Client: The target is a YwbE family protein from Methanomicrobiaceae, possibly one domain of it.
Target sequence: MPFITGEYGNNKTGIRISANQRNISVLSKIMKRKNKEMTTITDARQRSNITPGILVKIVLKKDQRSGKLTDGKVSEILTNSSYHPHGIKVRLSDGQVGRVKEIS
Starting antibody Fv (H: heavy chain, L: light chain, each numbered sequentially): VH: EVKLEESGGGLVQPGGSMKLSCAASGFTFSDYNMNWVRQSPEKGLEWVAEIGNDPDDPAIYYAESVKERFTILRDDSKSSVYLQMNSLRAEDTGIYYCSRLDRGGGGTRTPWLAVWGAGTTVTVSS VL: DIQMTQSPTSLSASVGETVTITCRTSENIGDDLTWYQQKQGKSPQVLVYNADTLEDGVPSRFSGSGSGTQYSLKINSLQPEDFGTYYCQHAYSDSMTFGGGTKLEIK

The predicted pose of the binder on its target:
């Protein structure tokens, strides 16, 4: 599933992106997507996209309030199902645990 | 239209129990942390509890004054958050608001309580 | 817990005046500060988040500033609809604490 910039689902303007896109809305930046780069984001909710050794950004349980992301390398995949709507749970090589939001 | 509607308040004796409900509409409920905040003339606004949006392992936070007496719960299938209140005391009296936590883009900005319901009143009195 | 000290507790001012409400914190909270307005009989509404960012739809006569342990909400050219109670709040720690409030009355 491709991600659009911003973790919020609603009308926000989490427009900190490099940005640029259309089935969402025609306007440009809304807009910034015409002739623009299409940003393709590998879907972190699919277990098949995550393997030990890759670099990811996860949300730790304690950071569910802020949405802060933590960088790290996947050591272990903890979600058994092929899909999780909030992201695949992993353990990083430094021992930290959380759900993957971005695959680097 | 984004909306939060609290219910379940009323009069209760000290030591009693009460469960508050908050029904959400107009947004994707499962994307958001939800909060309870109460208000009294003596203390003003007082944050009570927060529940994270992870369906399997939500982060849960309580104000020290209510810890071990109150339980925050959510049911994403009903777009609802609840507050189970036990061992109620006179100082728990107030208007209880349900609120949605919003965050800025980029994931490193501090969050704030962007959407509030109209509140439901709890009176703990003999 | 981080203590939030709001001042003044109450304030009377005339339409057209400029007023400033302050919030001091017992620890450095960076920009984890939000200002809310509550009109009589209504629930709170956010005015400023992240210390200095105005919520959409809030008039530009409102502004927030500060960092560290001292924060201010300034209201230029006060209007009749601005009276009510103003609260600061941090989200820096697990407990989100509100200040004690500032009641703004129009003379």
């Amino acid at each position: 599933m491709p991600f659009i910039t911003g973790e919020y689902g609603n009308n926000k303007t989490g427009i900190r992106i490099s940005a640029n896109q259309r089935n969402i809305s025609v306007l440009s930046k809304i807009m910034k997507r015409k002739n623009k780069e299409m940003t393709t984001i590998t879907d972190a909710r699919q277990r098949s996209n995550i393997t030990p050794g890759i670099l990811v950004k996860i949300v730790l349980k304690k950071d569910q309030r802020s949405g802060k992301l933590t960088d790290g390398k996947v050591s272990e995949i903890l979600t058994n199902s092929s899909y999780h709507p909030h992201g695949i749970k992993v353990r990083l090589s430094d021992g930290q645990v959380g759900r993957v939001k971005e695959i680097s | 239209e984004v909306k939060l509607e609290e219910s379940g308040g009323g009069l209760v004796q000290p030591g009693g129990s009460m469960k508050l409900s908050c029904a959400a509409s107009g947004f994707t409920f499962s994307d958001y942390n939800m909060n309870w905040v109460r208000q009294s003339p003596e203390k003003g606004l007082e944050w009570v509890a927060e529940i994270g949006n992870d369906p399997d392992d939500p982060a849960i936070y309580y104000a020290e004054s209510v810890k071990e007496r109150f339980t925050i719960l959510r049911d994403d299938s009903k777009s609802s958050v609840y507050l189970q209140m036990n061992s109620l005391r006179a100082e728990d009296t107030g208007i209880y608001y349900c609120s949605r936590l919003d965050r800025g883009g980029g994931g490193t900005r501090t969050p704030w309580l962007a959407v509030w319901g109209a509140g439901t009143t709890v009176t703990v009195s003999s | 817990d981080i203590q939030m000290t709001q001042s003044p507790t109450s304030l009377s001012a005339s339409v057209g005046e400029t007023v400033t409400i302050t919030c001091r914190t017992s620890e450095n909270i960076g920009d984890d500060l939000t200002w809310y307005q509550q009109k009589q009989g209504k629930s709170p509404q956010v005015l400023v988040y992240n210390a200095d960012t105005l919520e959409d739809g809030v008039p530009s006569r409102f502004s927030g500033s500060g960092s560290g342990t001292q924060y201010s909400l300034k209201i230029n050219s006060l209007q009749p609809e601005d009276f009510g109670t103003y609260y600061c709040q941090h989200a820096y720690s697990d407990s989100m604490t509100f200040g004690g409030g500032t009641k703004l009355e129009i003379k």

Consultant: Every structure here is computed, and every effect is a structure prediction model's estimate of the interface, with no experiment behind it.

Client: Take the candidate H:F27I/H:E50Y/H:D56N, with one edit in CDR-H1 and two in CDR-H2. How does it compare with the parent sequence?

Consultant: Predicted binding is greatly reduced, so the parent sequence stays as it is. In the parent, H:E50 packs against target R65 and forms a salt bridge with it, while H:D56 hydrogen-bonds to target H84 and pairs with target R99. H:F27 has no steady contact. With the edits, the model no longer settles on a reliable placement. A likely reason is that two acidic side chains facing basic target residues are gone at once, though the three edits can't be separated.

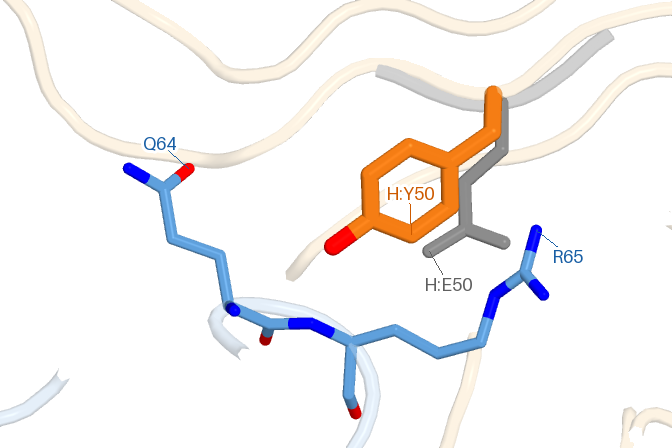
Close-up of H:E50Y laid onto the earlier design's pose, with the old side chain in gray, the new one in orange and target Q64 and R65 in blue. Dashes in these pictures mark polar contacts in a single prediction; a bond that most other predictions lack is treated as absent in the text.

Client: What about H:D54N/H:G107R/H:P111Y, which edits CDR-H2 once and CDR-H3 twice?

Consultant: This candidate's predicted binding is also greatly reduced, and the parent is kept. H:D54 packs on target R99 and forms a salt bridge with it, H:P111 packs on target R65, and H:G107 touches nothing steadily. None of these positions has a dependable pose after the edits. Asparagine has no charge to offer R99, which may contribute, but the larger side chains at 107 and 111 arrive at the same time.

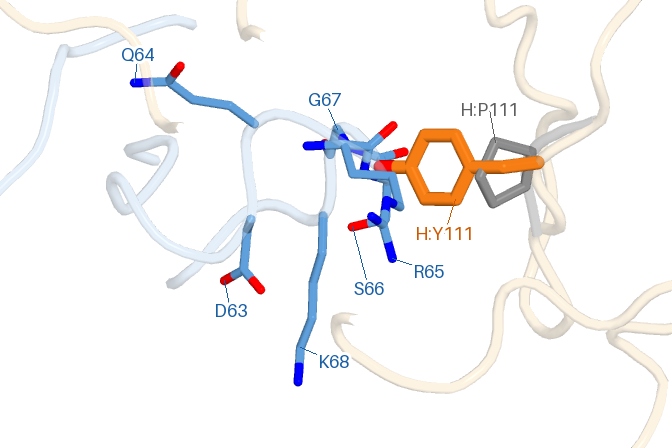
Close-up of H:P111Y laid onto the earlier design's pose, with target D63, Q64, R65, S66, G67 and K68.

Client: And H:G104T alone, in CDR-H3?

Consultant: Predicted binding is essentially unchanged, and the parent sequence is not replaced. Neither glycine nor threonine at 104 makes a steady contact with the target. The pose shifts a little, and the neighbouring H:R103 loses its side-chain hydrogen bond to the backbone of target R65. The small effect probably reflects a position that carries little of the interface.

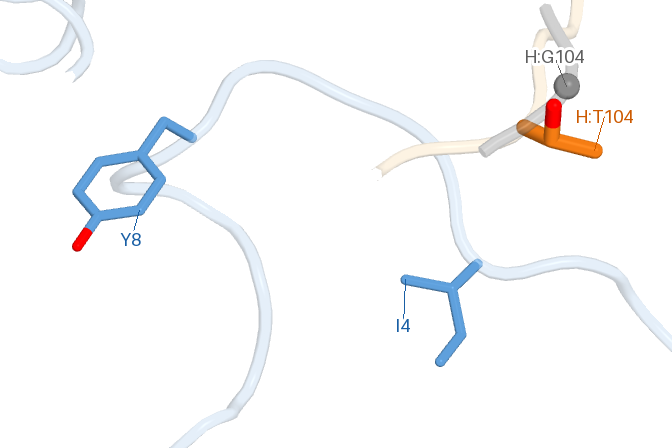
Close-up of H:G104T, with target I4 and Y8.

Client: H:D56N appeared earlier in a group. What does it do by itself?

Consultant: On its own it leaves predicted binding reduced, so aspartate stays in the parent. H:D56 hydrogen-bonds to target H84 and forms a salt bridge with target R99. Asparagine is nearly the same size but uncharged, and the model is no longer sure of the pose. Because this is a single edit, the loss belongs to position 56, and the missing negative charge is the likeliest cause.

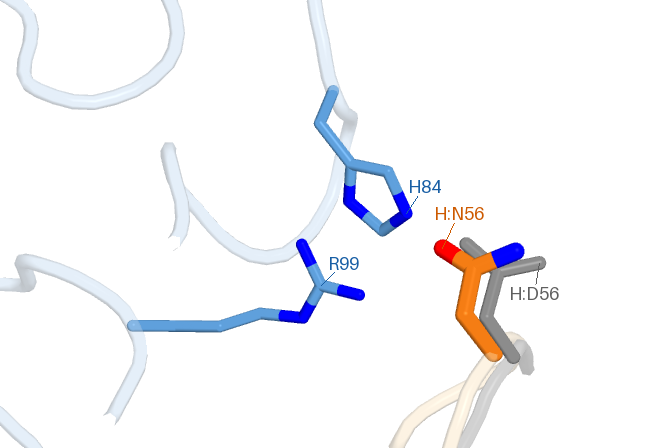
Close-up of H:D56N laid onto the earlier design's pose, with target H84 and R99.

Client: Consider H:N53L/H:R103Y/H:T108W: one edit in CDR-H2, two in CDR-H3.

Consultant: Predicted binding is greatly reduced, and the parent stands. The busiest of the three residues is H:R103, whose side chain hydrogen-bonds to the backbone of target Q64, R65 and S66 and lies against S66 and G67. H:N53 makes only light contact with target Q64 and H86, and H:T108 only grazes target R16. The edited complex has no trustworthy pose. Losing arginine's several hydrogen bonds is a plausible cause, but the trio doesn't isolate it.

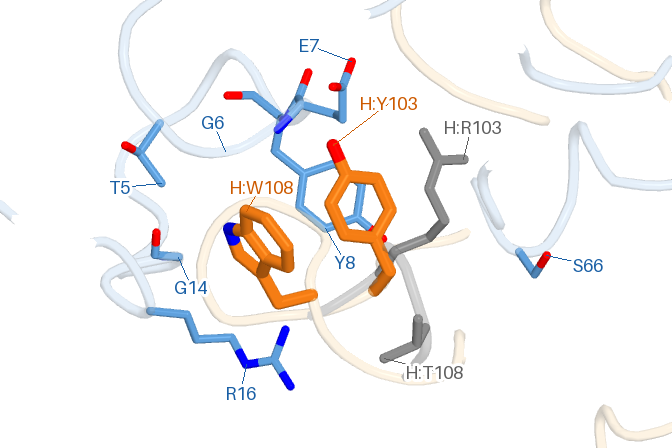
Close-up of H:R103Y and H:T108W laid onto the earlier design's pose, with target T5, G6, E7, Y8, G14, R16 and S66.

Client: How does H:G52P/H:D57K/L:S93A fare, with two edits in CDR-H2 and one in CDR-L3?

Consultant: Its predicted binding is greatly reduced, and the parent is retained. H:D57 packs on target K61, forms salt bridges with target K61 and K89, and makes a backbone hydrogen bond to target Q64. L:S93 also uses its backbone, bonding to target R65, while H:G52 lightly touches Q64. The model can't place the edited interface with confidence. Lysine at 57 would set a positive charge near two target lysines, a probable source of repulsion, although the other edits may share the blame.

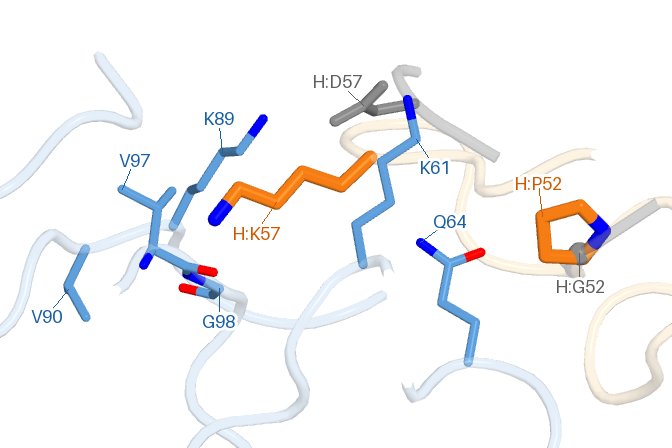
Close-up of H:D57K and H:G52P laid onto the earlier design's pose, with target K61, Q64, K89, V90, V97 and G98.

Client: And H:G106F, a single edit in CDR-H3?

Consultant: Predicted binding is improved, so H:G106F is carried forward in a new parent sequence. Glycine at 106 has no steady contact, whereas phenylalanine packs on target V59, G67, L69 and K101. The pose shifts too, and the neighbouring H:G107 gains a backbone-to-backbone hydrogen bond with target G67. The gain probably comes from a large nonpolar ring covering surface that glycine leaves bare.

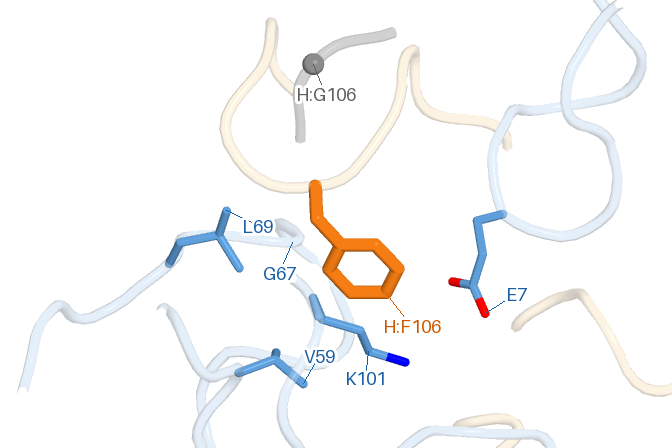
Close-up of H:G106F with the old binder laid onto the new pose, showing target E7, V59, G67, L69 and K101.

Client: With F106 in place, what happens with H:L101I/H:G107E/H:R109P, all in CDR-H3?

Consultant: Predicted binding is greatly reduced, and the F106 parent remains. There, H:L101 packs on target R65 and H:G107 holds its backbone hydrogen bond with target G67, while H:R109 has no steady contact. After the edits the model finds no dependable arrangement. Three changes in one loop, including a proline that restricts the backbone, may disturb its shape, but no single edit can be held responsible.

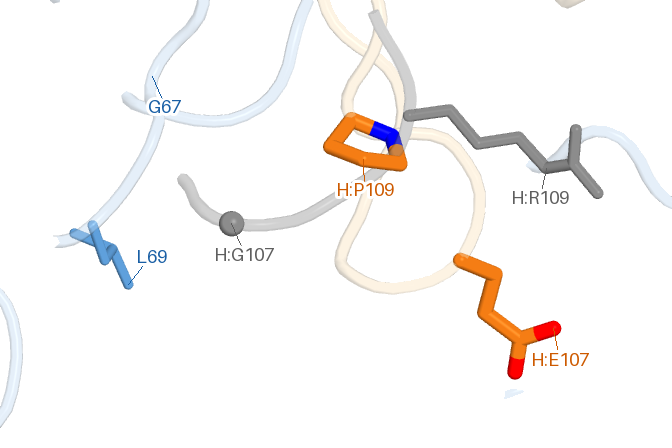
Close-up of H:G107E and H:R109P laid onto the earlier design's pose, with target G67 and L69.

Client: What about H:Y32F/H:F106S/L:D52N, spread over CDR-H1, CDR-H3 and CDR-L2?

Consultant: This candidate's predicted binding is reduced, so the parent doesn't change. H:Y32 and L:D52 make no steady contact before or after. At 106, serine keeps none of phenylalanine's packing on target V59, G67, L69 and K101, and H:G107 loses its hydrogen bond with target G67. Serine is probably too small to replace the ring, which makes F106S the leading suspect, though not a proven one.

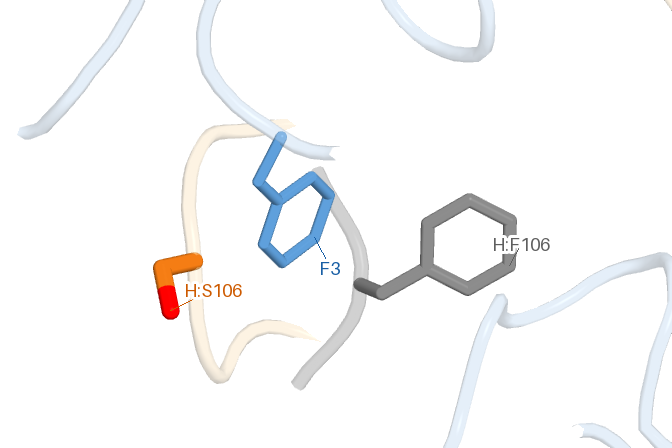
Close-up of H:F106S with the old binder laid onto the new pose, showing target F3.

Client: And H:G107E alone, still in CDR-H3?

Consultant: Predicted binding is reduced, and glycine stays at 107. Its backbone hydrogen bond with target G67 disappears, and the new glutamate only skims target E7 and Y8. The pose moves as well: H:F106 gives up its packing on target V59, G67 and L69 and leans on Y8 instead. One likely factor is the placing of a negative charge near E7, which is itself acidic.

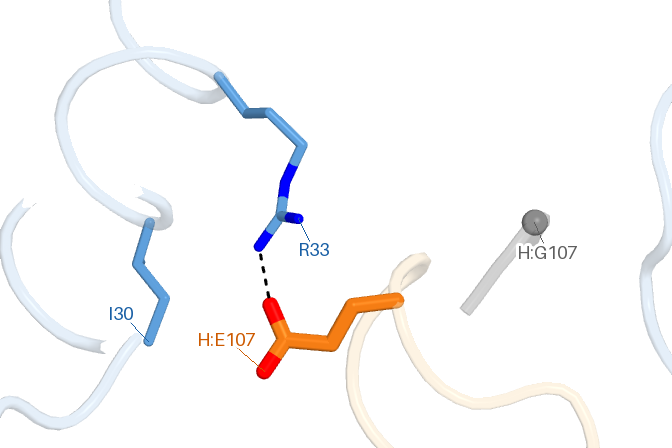
Close-up of H:G107E with the old binder laid onto the new pose, showing target I30 and R33.

Client: How about H:F27Y/H:D54Y/H:R103Y, one edit in each heavy-chain CDR?

Consultant: Predicted binding is greatly reduced, and the parent sequence holds. H:D54 packs on target R99 and forms its salt bridge, and in this parent H:R103 hydrogen-bonds to the backbone of target Q64 and packs on G67. H:F27 has no steady contact. The edited complex is left without a reliable pose. Tyrosine can't supply aspartate's charge to R99, a reasonable partial explanation, but the edits at 54 and 103 come together.

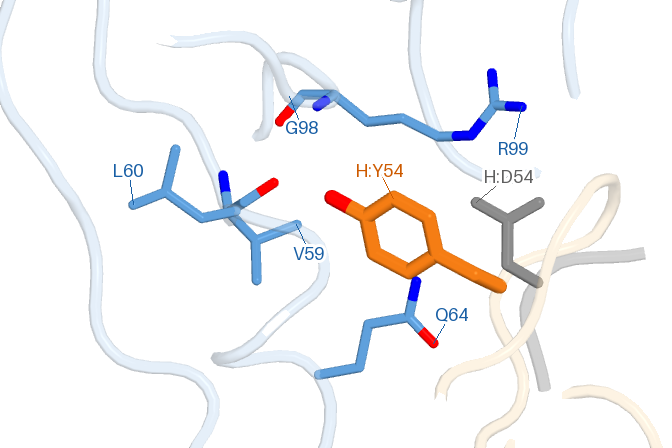
Close-up of H:D54Y laid onto the earlier design's pose, with target V59, L60, Q64, G98 and R99.

Client: Consider H:N53Y/H:G104T/H:F106G, which edits CDR-H2 and returns 106 to glycine.

Consultant: Predicted binding is greatly improved, and all three edits enter the new parent sequence. H:Y53 now packs on target Q64 and H86, which asparagine only lightly touches, and the backbone of H:S30 gains a hydrogen bond to H86. There are costs: F106's packing goes, as do H:P55's contacts with target H84 and H86 and H:G107's bond with G67. T104 has no steady contact. Compared with the starting sequence, this candidate differs only at 53 and 104, and G104T alone changes almost nothing there. That points to N53Y, probably through its larger aromatic side chain, without fully isolating it.

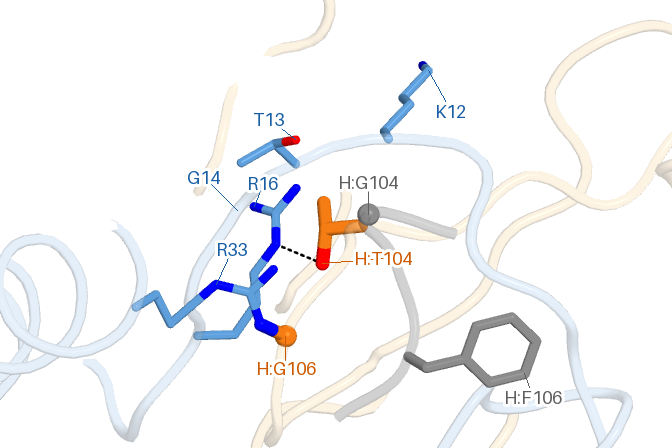
Close-up of H:F106G and H:G104T with the old binder laid onto the new pose, showing target K12, T13, G14, R16 and R33.

Client: Against that parent, what does H:E50D/H:R103D/L:Y49W do in CDR-H2, CDR-H3 and the light-chain framework?

Consultant: It leaves predicted binding greatly reduced, and the parent is unchanged. H:E50 packs on and salt-bridges target R65, H:R103 packs on target S66 and G67, and L:Y49 makes no steady contact. The model has no firm pose for the edited version. Aspartate keeps the charge at 50 but is shorter, so it may not reach R65 as well. R103D and Y49W are present too, so the cause stays open.

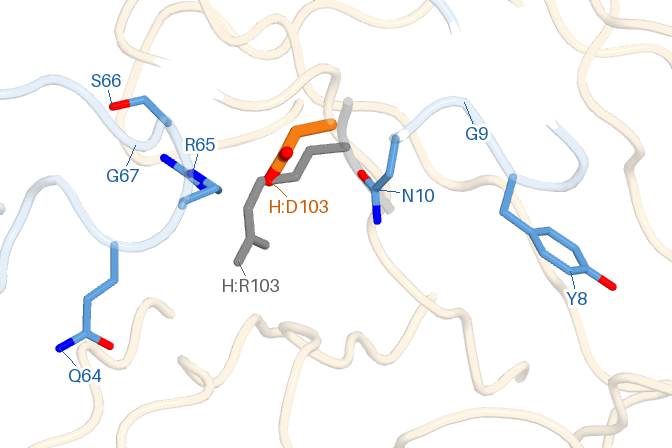
Close-up of H:R103D, with target Y8, G9, N10, Q64, R65, S66 and G67.

Client: And H:Y53K/H:G106N/L:D52E, in CDR-H2, CDR-H3 and CDR-L2?

Consultant: Predicted binding is greatly reduced, so Y53 and its companions stay. H:Y53 is the only one of the three with a steady contact, packing on target Q64 and H86. With the edits, the predicted complex loses its definition. Lysine lacks tyrosine's aromatic ring, which probably matters here, but the edits at 106 and L:52 can't be excluded.

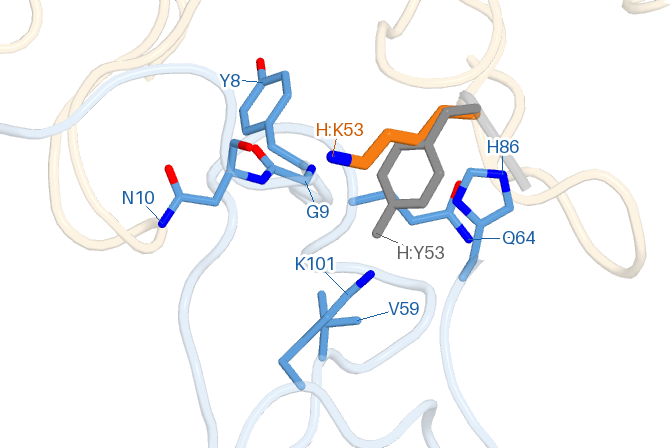
Close-up of H:Y53K laid onto the earlier design's pose, with target Y8, G9, N10, V59, Q64, H86 and K101.

Client: What does H:P58Y do alone in CDR-H2?

Consultant: Predicted binding is reduced, and proline is kept. The contacts don't explain this. Both proline and tyrosine make only light contact with target K61 and Q64, and H:Y53 even gains a backbone hydrogen bond to Q64. An added contact is no guarantee of a better predicted interface.

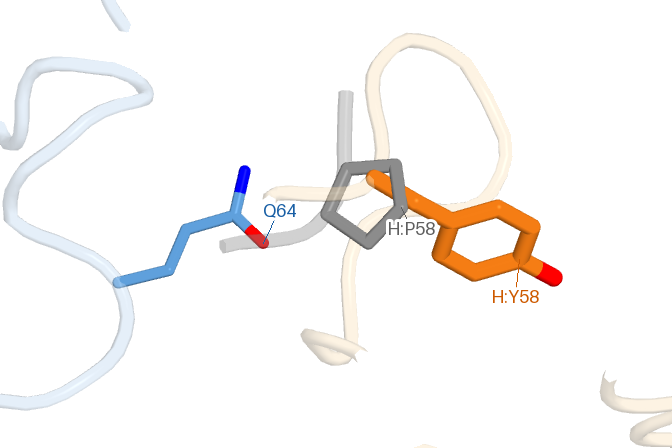
Close-up of H:P58Y, with target Q64.

Client: And L:D31M, a single edit in CDR-L1?

Consultant: Predicted binding is essentially unchanged, and the edit is not carried forward. Neither aspartate nor methionine at this position has a steady target contact, although the pose shifts slightly. The likely explanation is simply that the residue sits away from the working interface.

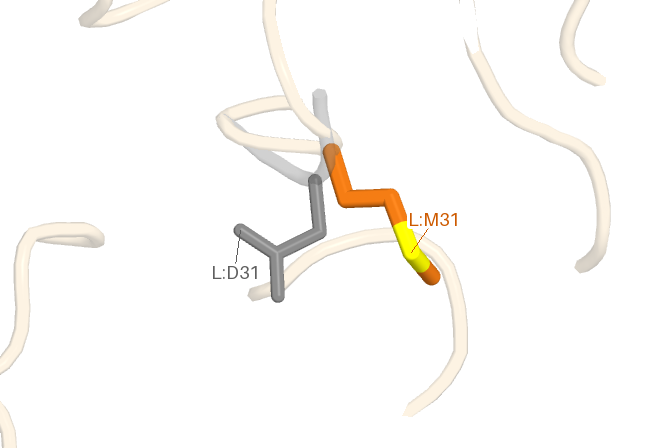
Close-up of L:D31M with the old binder laid onto the new pose, where no target residue is close enough to be drawn.

Client: How does H:T108N/H:P111V/L:Y49A compare, with two edits in CDR-H3 and one in the light-chain framework?

Consultant: Predicted binding is improved, and the three edits join the parent sequence. V111 packs on target R65, as proline does. N108 lightly touches target S66, and position L:49 has no steady contact in either form. After a shift in pose, H:R103 regains a side-chain hydrogen bond to the backbone of target R65. That bond may account for part of the gain, but the contacts don't show which edit brings it about.

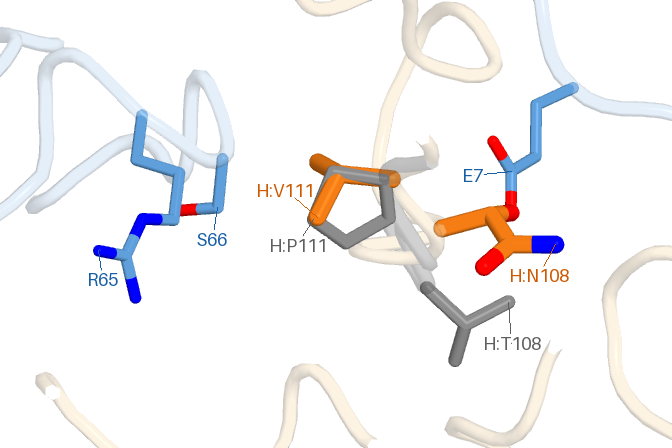
Close-up of H:P111V and H:T108N with the old binder laid onto the new pose, showing target E7, R65 and S66.

Client: And H:E50R/H:R109L/L:T53I, in CDR-H2, CDR-H3 and CDR-L2?

Consultant: Predicted binding is greatly reduced, and the parent sequence is kept. R50 still packs on target R65, but the salt bridge is replaced by two positive charges close together, a likely cause of the loss. H:Y61 also loses its hydrogen bond to the backbone of target K62 and its packing on R65, and H:R103 loses its bond to the backbone of Q64. L109 still packs on target K68 and removes a like charge there, yet that doesn't rescue the candidate. L:T53I touches nothing steadily.

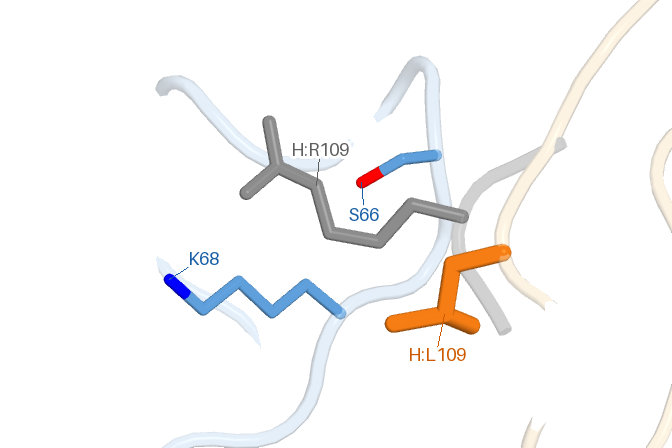
Close-up of H:R109L with the old binder laid onto the new pose, showing target S66 and K68.

Client: Which sequence is the overall best?

Consultant: The one that takes in H:T108N/H:P111V/L:Y49A. Relative to the start it carries H:N53Y, H:G104T, H:T108N, H:P111V and L:Y49A, and its predicted binding is greatly improved.
Final sequence: VH: EVKLEESGGGLVQPGGSMKLSCAASGFTFSDYNMNWVRQSPEKGLEWVAEIGYDPDDPAIYYAESVKERFTILRDDSKSSVYLQMNSLRAEDTGIYYCSRLDRTGGGNRTVWLAVWGAGTTVTVSS VL: DIQMTQSPTSLSASVGETVTITCRTSENIGDDLTWYQQKQGKSPQVLVANADTLEDGVPSRFSGSGSGTQYSLKINSLQPEDFGTYYCQHAYSDSMTFGGGTKLEIK

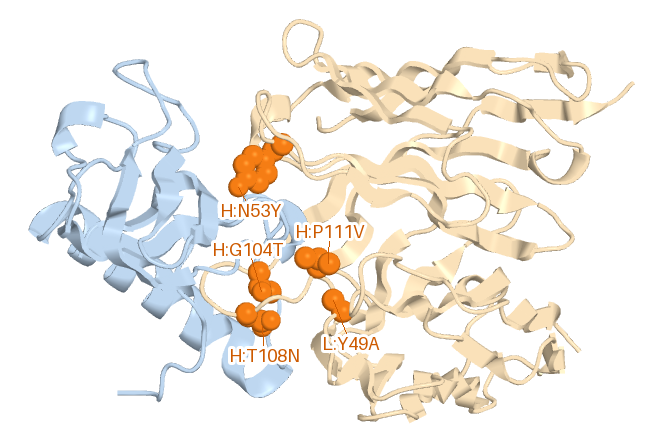
The whole final complex, with the target in pale blue, the binder in pale orange and the side chains that differ from the start as orange spheres.

Client: So what does this target want from a binder?

Consultant: The predictions favor acidic side chains in CDR-H2, facing a basic surface. E50 pairs with target R65, D54 and D56 with R99, and D57 with K61 and K89. Only position 56 is tested alone, where losing the charge reduces predicted binding. Edits at 50, 54 and 57 always come in groups, all greatly reduced.

At 53, a tyrosine packing on target Q64 and H86 is favored, while leucine and lysine appear only in groups that do poorly. At 103, arginine reaches the backbone around Q64 and R65, and the groups replacing it with tyrosine or aspartate all fall sharply. Around R65, L101 and a compact proline or valine at 111 provide packing. Y61 adds packing and a hydrogen bond to the backbone of K62, and the light chain contributes backbone hydrogen bonds from L:S93 and L:D94 and packing from L:M96.

Position 106 depends on its surroundings: phenylalanine helps the starting sequence, yet the best design has glycine there alongside Y53. The predictions advise against glutamate at 107 and tyrosine at 58, each unfavorable alone, and give reason for caution about new positive charge facing R65, K61 or K89. R109 sits near target K68 with a like charge, but its replacements are tested only in groups, so whether a better residue exists there remains open.